# Reading a minibinder interface on a DUF4160 protein

A lysine in one of the target's loops gave this site its character. In the starting model, a tryptophan and a phenylalanine of the binder lay against it, and the binder's C-terminal backbone formed hydrogen bonds to it. The lysine belongs to a DUF4160 domain-containing protein from Bacteroidales, and its partner was a helical minibinder of 92 residues.

Target sequence: MGQIAFLRMFMLVSVPTDVNDNRRHLHVFRKGGRHLHSAAKIWIEKNGEPCVEIAESTLSAKENNLLVEAIRRHWNFINDQITKTFNGEKTMVKNIEK

Starting binder: QLERDYRIYQLAFEAFEQGKLPAAPDFLAYLVKNNGVNISEEDLKKYLGMLPDDESEEGWKKILKIIDDFAAKYGIKIDPDERQALADFLAA

Modelled complex:
Amino acid sequence: MGQIAFLRMFMLVSVPTDVNDNRRHLHVFRKGGRHLHSAAKIWIEKNGEPCVEIAESTLSAKENNLLVEAIRRHWNFINDQITKTFNGEKTMVKNIEK
Amino acid sequence: QLERDYRIYQLAFEAFEQGKLPAAPDFLAYLVKNNGVNISEEDLKKYLGMLPDDESEEGWKKILKIIDDFAAKYGIKIDPDERQALADFLAA
């Protein structure tokens, strides 16, 4: 798993894709969460174009909107970090609240 | 090298699944990967095992101490902005 960003009580992570999943996405974990599954899965592209949409979520609508807007605001950074993680390059992590 | 990166992150994820506080295992894995730390899986598991599994203020503060001690031991200079981002998440 590749830690990419923090947003309030959320940690956004790029999980190495399994052999059958080539649509870029993020997993969201809640601070203090002790669960086998992420709290949300969020697509960040569709057919190679920027497109932020919820795939799965147990979060509130307000929390989902907060995540989607922050990801859109930092889309190039996030997409670049996913690429670097996949390629084994050096990465960075940052707070994306602003 | 990619195979080792995946193995390091897998160990961090296993620690998280075992109830270690979120972000801390992944941040250690991040430091190991980005700095090319020459550490055995056994020794990495030891550091991961030291991480707290309790959400108290003391638990959150202990995470930062463990990370700082790890960085000092392996000669890592943590990016101040990245360390602050982790600290803010832990305090949120």

Every structure and every binding outcome here was computed, and none was measured. Each variant was made from the best design so far, which we will call the baseline, and compared with it. Substitutions always refer to the binder.

## 1. E55Y

With E55Y, predicted affinity was far lower. The glutamate, in a binder loop, had rested against target G32, and the tyrosine variant could not be placed reliably on the target. Perhaps a bulky ring fitted poorly there, or the acid had suited a target loop rich in basic residues. The starting design remained the baseline.

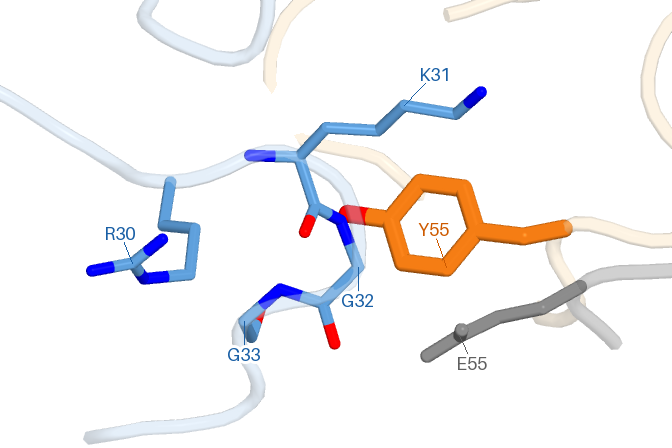
E55Y laid onto the earlier pose, with the old side chain in gray, the new one in orange, and target R30, K31, G32 and G33 in blue. The close-ups each come from a single predicted structure, whose polar contacts are dashed; the description keeps to bonds found in a majority of the models.

## 2. P22Y, E82V and A92D

Computed binding went down when P22Y, E82V and A92D were combined. Binder P22, in helix 2, had only grazed the target around M11. Binder E82, in helix 5, had hydrogen-bonded to the backbone of target V93, and the terminal A92 had touched target R8 and bonded to K31. No dependable pose emerged, and we cannot divide the blame among the three.

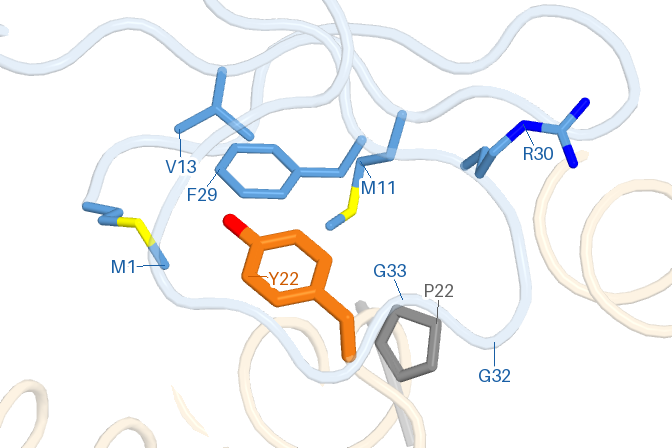
P22Y near target M11, F29, R30 and G33.

## 3. F16M, A23G and D53I

Together, F16M, A23G and D53I left predicted affinity about the same. In helix 1, methionine lay against target H35, whereas phenylalanine had met F29. Glycine in helix 2 kept the hydrogen bond to target Q3, which needed only the binder's backbone. The loop isoleucine lost the bond to target R34, and binder Y6 left target P16. The baseline stood.

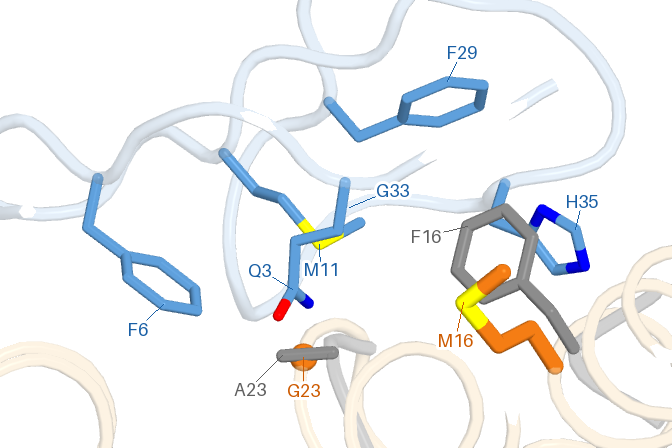
F16M and A23G with target Q3, F6, F29 and H35.

## 4. F89V

F89V made the modelled interaction much weaker. From helix 5, the phenylalanine had nestled among target F6, M9, F10, M11 and our lysine, K31. The valine variant had no convincing pose and was dropped. Valine is also hydrophobic, but it was probably too short to fill this largely nonpolar pocket.

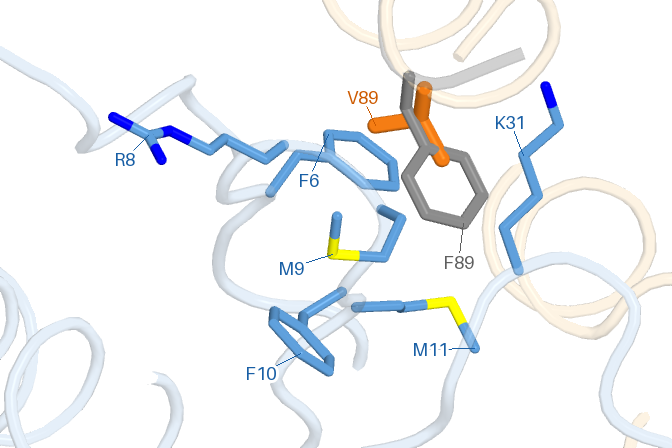
F89V laid onto the earlier pose, among target F6, M9, F10, M11 and K31.

## 5. N34T and D53W

Pairing N34T with D53W sent computed binding sharply down. Binder N34, in helix 2, had leaned on target K90 and hydrogen-bonded to the backbone of T91, while the backbone of binder D53 had bonded to target R34. Threonine may lack the reach of asparagine's amide, but with no reliable pose, this pair alone could not settle the cause.

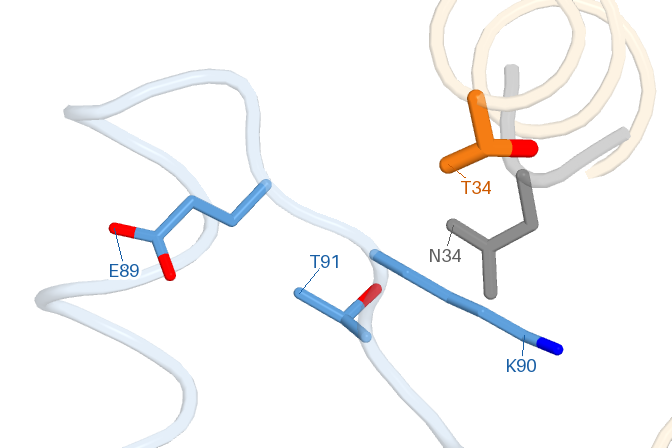
N34T beside target E89, K90 and T91.

## 6. F13L, F16V and E82D

For F13L, F16V and E82D, predicted affinity was lower. The two helix 1 rings had covered target M1 and F29, respectively, and the glutamate had reached target V93. Each substitution kept its broad chemical class but shortened the side chain. Lost reach is a plausible reading, although the variant's placement was too uncertain to check it.

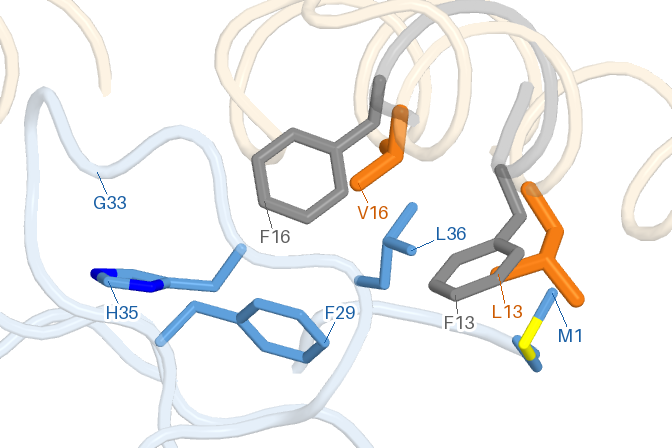
F13L and F16V near target M1, F29 and H35.

## 7. L21S and D53W

The modelled interaction was essentially unchanged by L21S and D53W, both in binder loops. Serine gave up leucine's faint contact with target R34, and tryptophan lay against that arginine in place of the earlier backbone hydrogen bond. Neither was kept. Still, tolerance of D53W here makes N34T the likelier cause of the loss in variant 5.

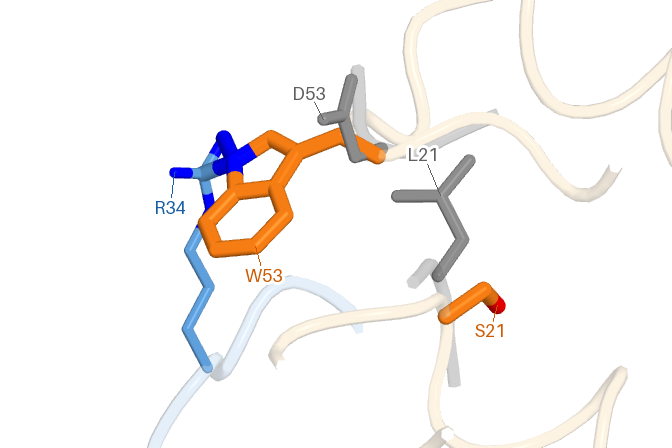
L21S and D53W around target R34.

## 8. Y30S and A92L

Computed binding went up with Y30S and A92L. The terminal leucine kept alanine's contact with target R8 and its backbone bond to K31, and also reached M9, a natural partner for a nonpolar side chain. In helix 2, serine lost tyrosine's contact with target V93, which binder F27 now met. Binder P22 also gained target M11, and binder F16 gained target M1. Neither substitution was tested alone, and both entered the new baseline.

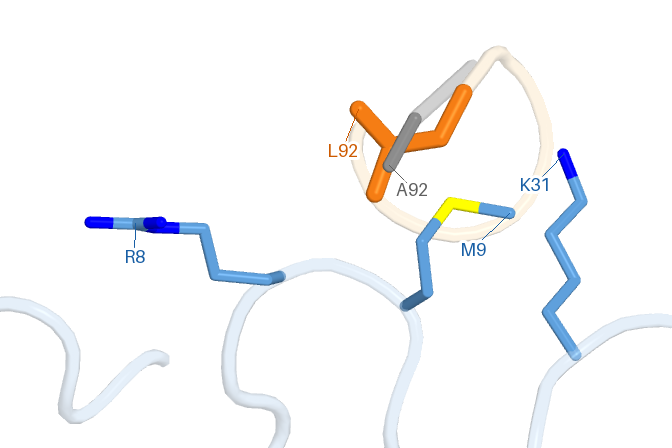
A92L with target R8, M9 and K31.

## 9. F16S, D53Y and E55Y

Next came F16S, D53Y and E55Y, and the modelled interaction got far weaker. In the baseline, these positions had engaged target M1 and F29, R34, and G32, respectively. No trustworthy pose showed what replaced those contacts. E55Y had been very costly alone, so it may have been enough to explain this result.

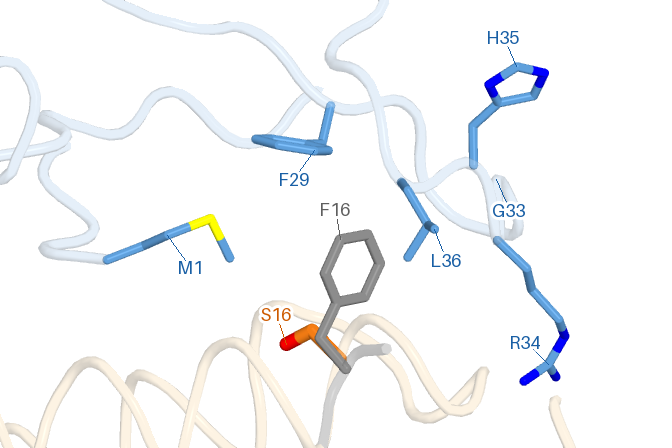
F16S laid onto the earlier pose, near target M1, F29 and H35.

## 10. D26F, E82S and F89W

Predicted affinity held about level with D26F, E82S and F89W. In helix 2, aspartate had touched target M1 and Q3, whereas phenylalanine reached the nonpolar strand residues I4, M11, V13 and F29. Serine preserved the hydrogen bond to target V93. Tryptophan occupied the same pocket as binder F89 and bonded to the backbone of target R8 and F10.

Helix 1 also traded contacts, with binder F13 and F16 both leaving target M1. Gains and losses may have cancelled, and the baseline stayed as it was.

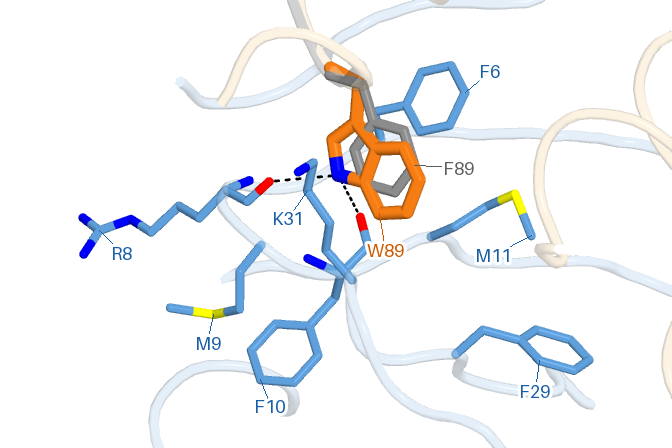
F89W among target F6, R8, M9, F10, M11 and K31.

## 11. G19E

The single substitution G19E drove computed binding far down. This glycine, in the loop after helix 1, had made a backbone hydrogen bond to target R34, and the variant yielded no credible pose. Glycine allows turns and close approaches that other residues resist, so glutamate may have strained or crowded the loop.

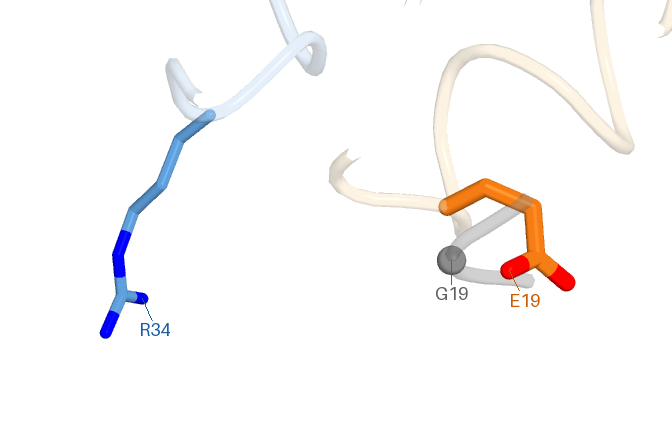
G19E beside target R34.

## 12. F16A

F16A gave higher predicted affinity. The ring had lain against target M1 and F29, while alanine merely brushed H35. The backbone bonds from binder G19 and D53 to target R34 disappeared too, so the contacts do not explain the gain. Relief of crowding is one possibility. Notice also that the G19 bond proved dispensable, which suggests that G19E had disturbed something more. F16A joined the baseline.

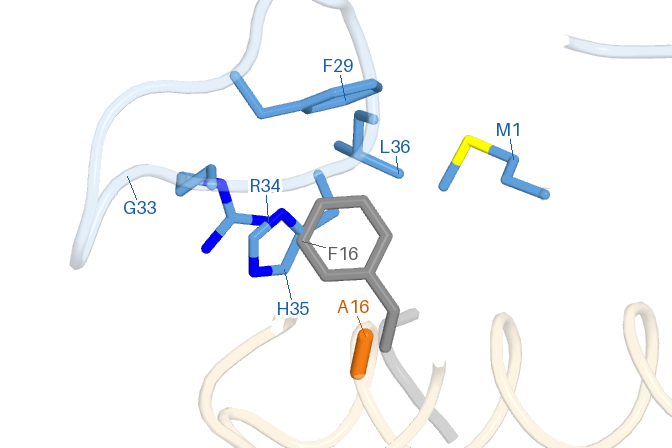
F16A near target M1, F29, R34 and H35.

## 13. A16V, Q18R and D26F

With A16V, Q18R and D26F, the modelled interaction got stronger. Valine touched target F29 and H35, and the helix 1 arginine grazed target R34, where glutamine had made no lasting contact. The new phenylalanine again exchanged target M1 and Q3 for I4, M11, V13 and F29, a surface chemically better suited to a ring than to an acid.

The pose shifted, bringing binder F13 onto target F29 and taking binder A23 and F27 off target Q3. It is tempting to credit D26F, but it was never isolated and had also appeared in the neutral variant 10. All three substitutions were carried forward.

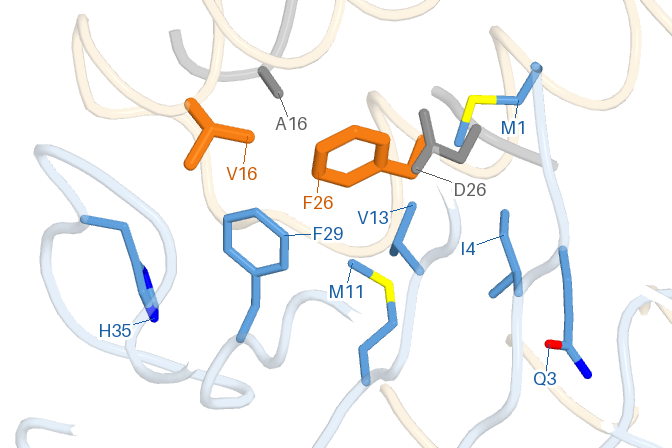
D26F and A16V with target I4, M11, V13, F29 and H35.

## 14. S30Y

Restoring tyrosine through S30Y sent computed binding up. Serine had hardly reached the target. Tyrosine lay across target I4, M92 and V93 and hydrogen-bonded to the backbone of T91, a setting that suits a ring with a polar tip. This became the baseline. The result hints that A92L drove the gain in variant 8, although the pose had changed in between.

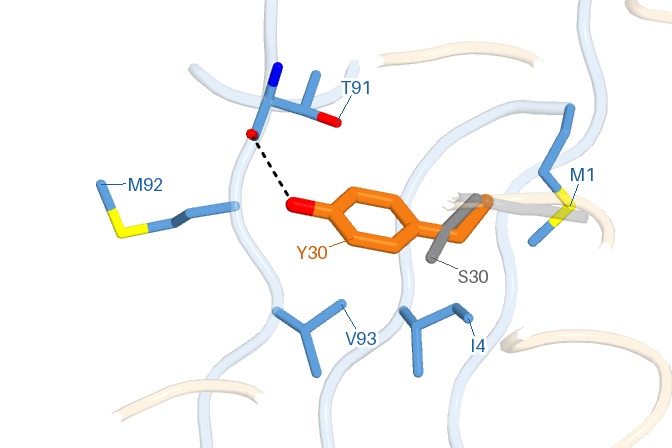
S30Y among target I4, T91, M92 and V93.

## 15. L92K

Predicted affinity was much lower with L92K. Like leucine, lysine touched target M9 and kept the backbone bond to K31. It no longer rested against K31, but it met target R8 and even formed a salt bridge with E97. Farther away, binder D5 lost target M1 and P16, and binder Y6 lost target V15.

A positive charge beside target R8 and K31 may have been unfavorable, or the helix 1 losses may have mattered more. Leucine stayed.

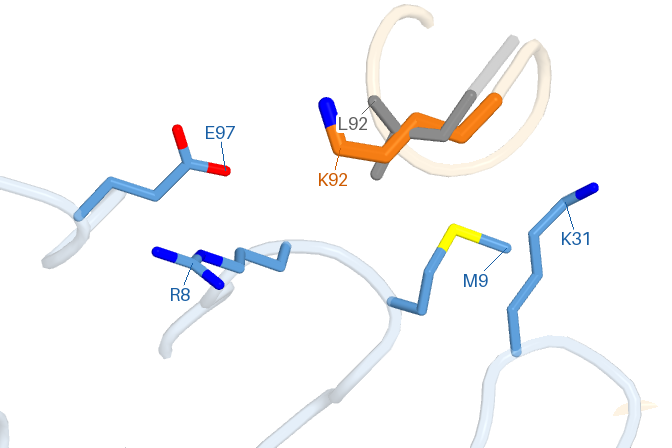
L92K with target R8, M9, K31 and E97.

## 16. F27D and F89Y

F27D and F89Y together made the modelled interaction far weaker. Tyrosine kept the pocket contacts of binder F89 and added a hydrogen bond to the backbone of target K31. In helix 2, aspartate lost phenylalanine's contact with target V93 and only skimmed Q3. Binder D5 and Y6 again lost contacts. Putting a charge by a nonpolar surface seems the likelier problem, but F89Y cannot be cleared, and neither was kept.

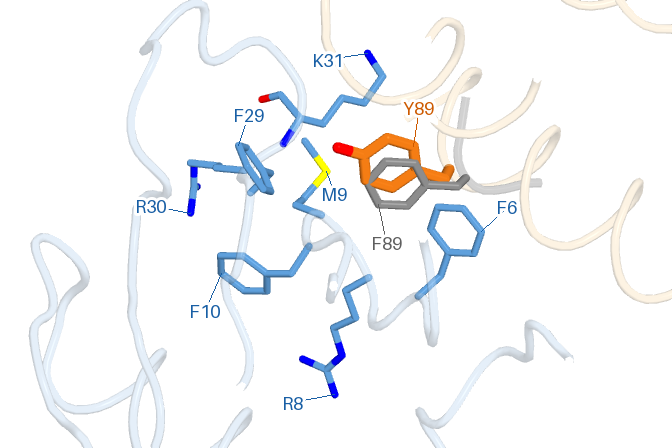
F89Y among target F6, M9, F10 and K31.

## 17. E82S

E82S left computed binding about where it was. Serine no longer touched target M92, but it kept glutamate's contact with V93 and the hydrogen bond to its backbone, as in variant 10. A negative charge therefore seemed unnecessary here. The baseline retained glutamate.

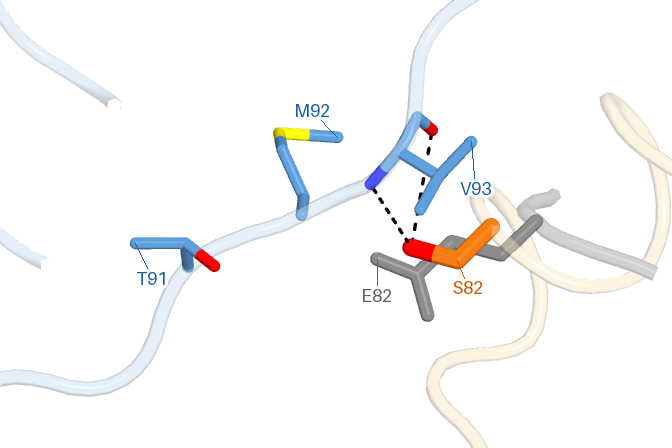
E82S beside target T91, M92 and V93.

## The best design and what the target favors

Variant 14 was the best overall, with far higher predicted affinity than the start. It differed from the starting binder by F16V, Q18R, D26F and A92L.

Final binder: QLERDYRIYQLAFEAVERGKLPAAPFFLAYLVKNNGVNISEEDLKKYLGMLPDDESEEGWKKILKIIDDFAAKYGIKIDPDERQALADFLAL

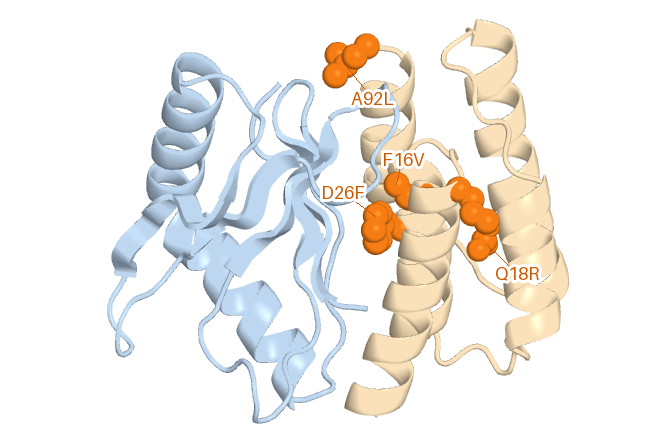
The final complex, with the target in pale blue, the binder in pale orange and the side chains that differ from the start as orange spheres.

So what does this target want? The predictions favored aromatic side chains on its nonpolar surfaces. Binder F89 filled the pocket between target F6, M9, F10, M11 and K31, where tryptophan was also tolerated in combination. Binder Y30 covered target I4, M92 and V93, with binder F27 alongside. Binder F26 lay over target M11, V13 and F29, though its support came only from combined substitutions.

Around that core, the predictions favored a small nonpolar residue at binder position 16, leucine at 92, and the original glycine at 19 and glutamate at 55. They were also consistent with a need for polar side chains that reach the target's backbone: asparagine at 34, and glutamate or serine at 82.

The clearest things to avoid in the binder were valine at 89, tyrosine at 55, glutamate at 19 and lysine at 92. With less certainty, the predictions also disfavored aspartate at 27 and threonine at 34.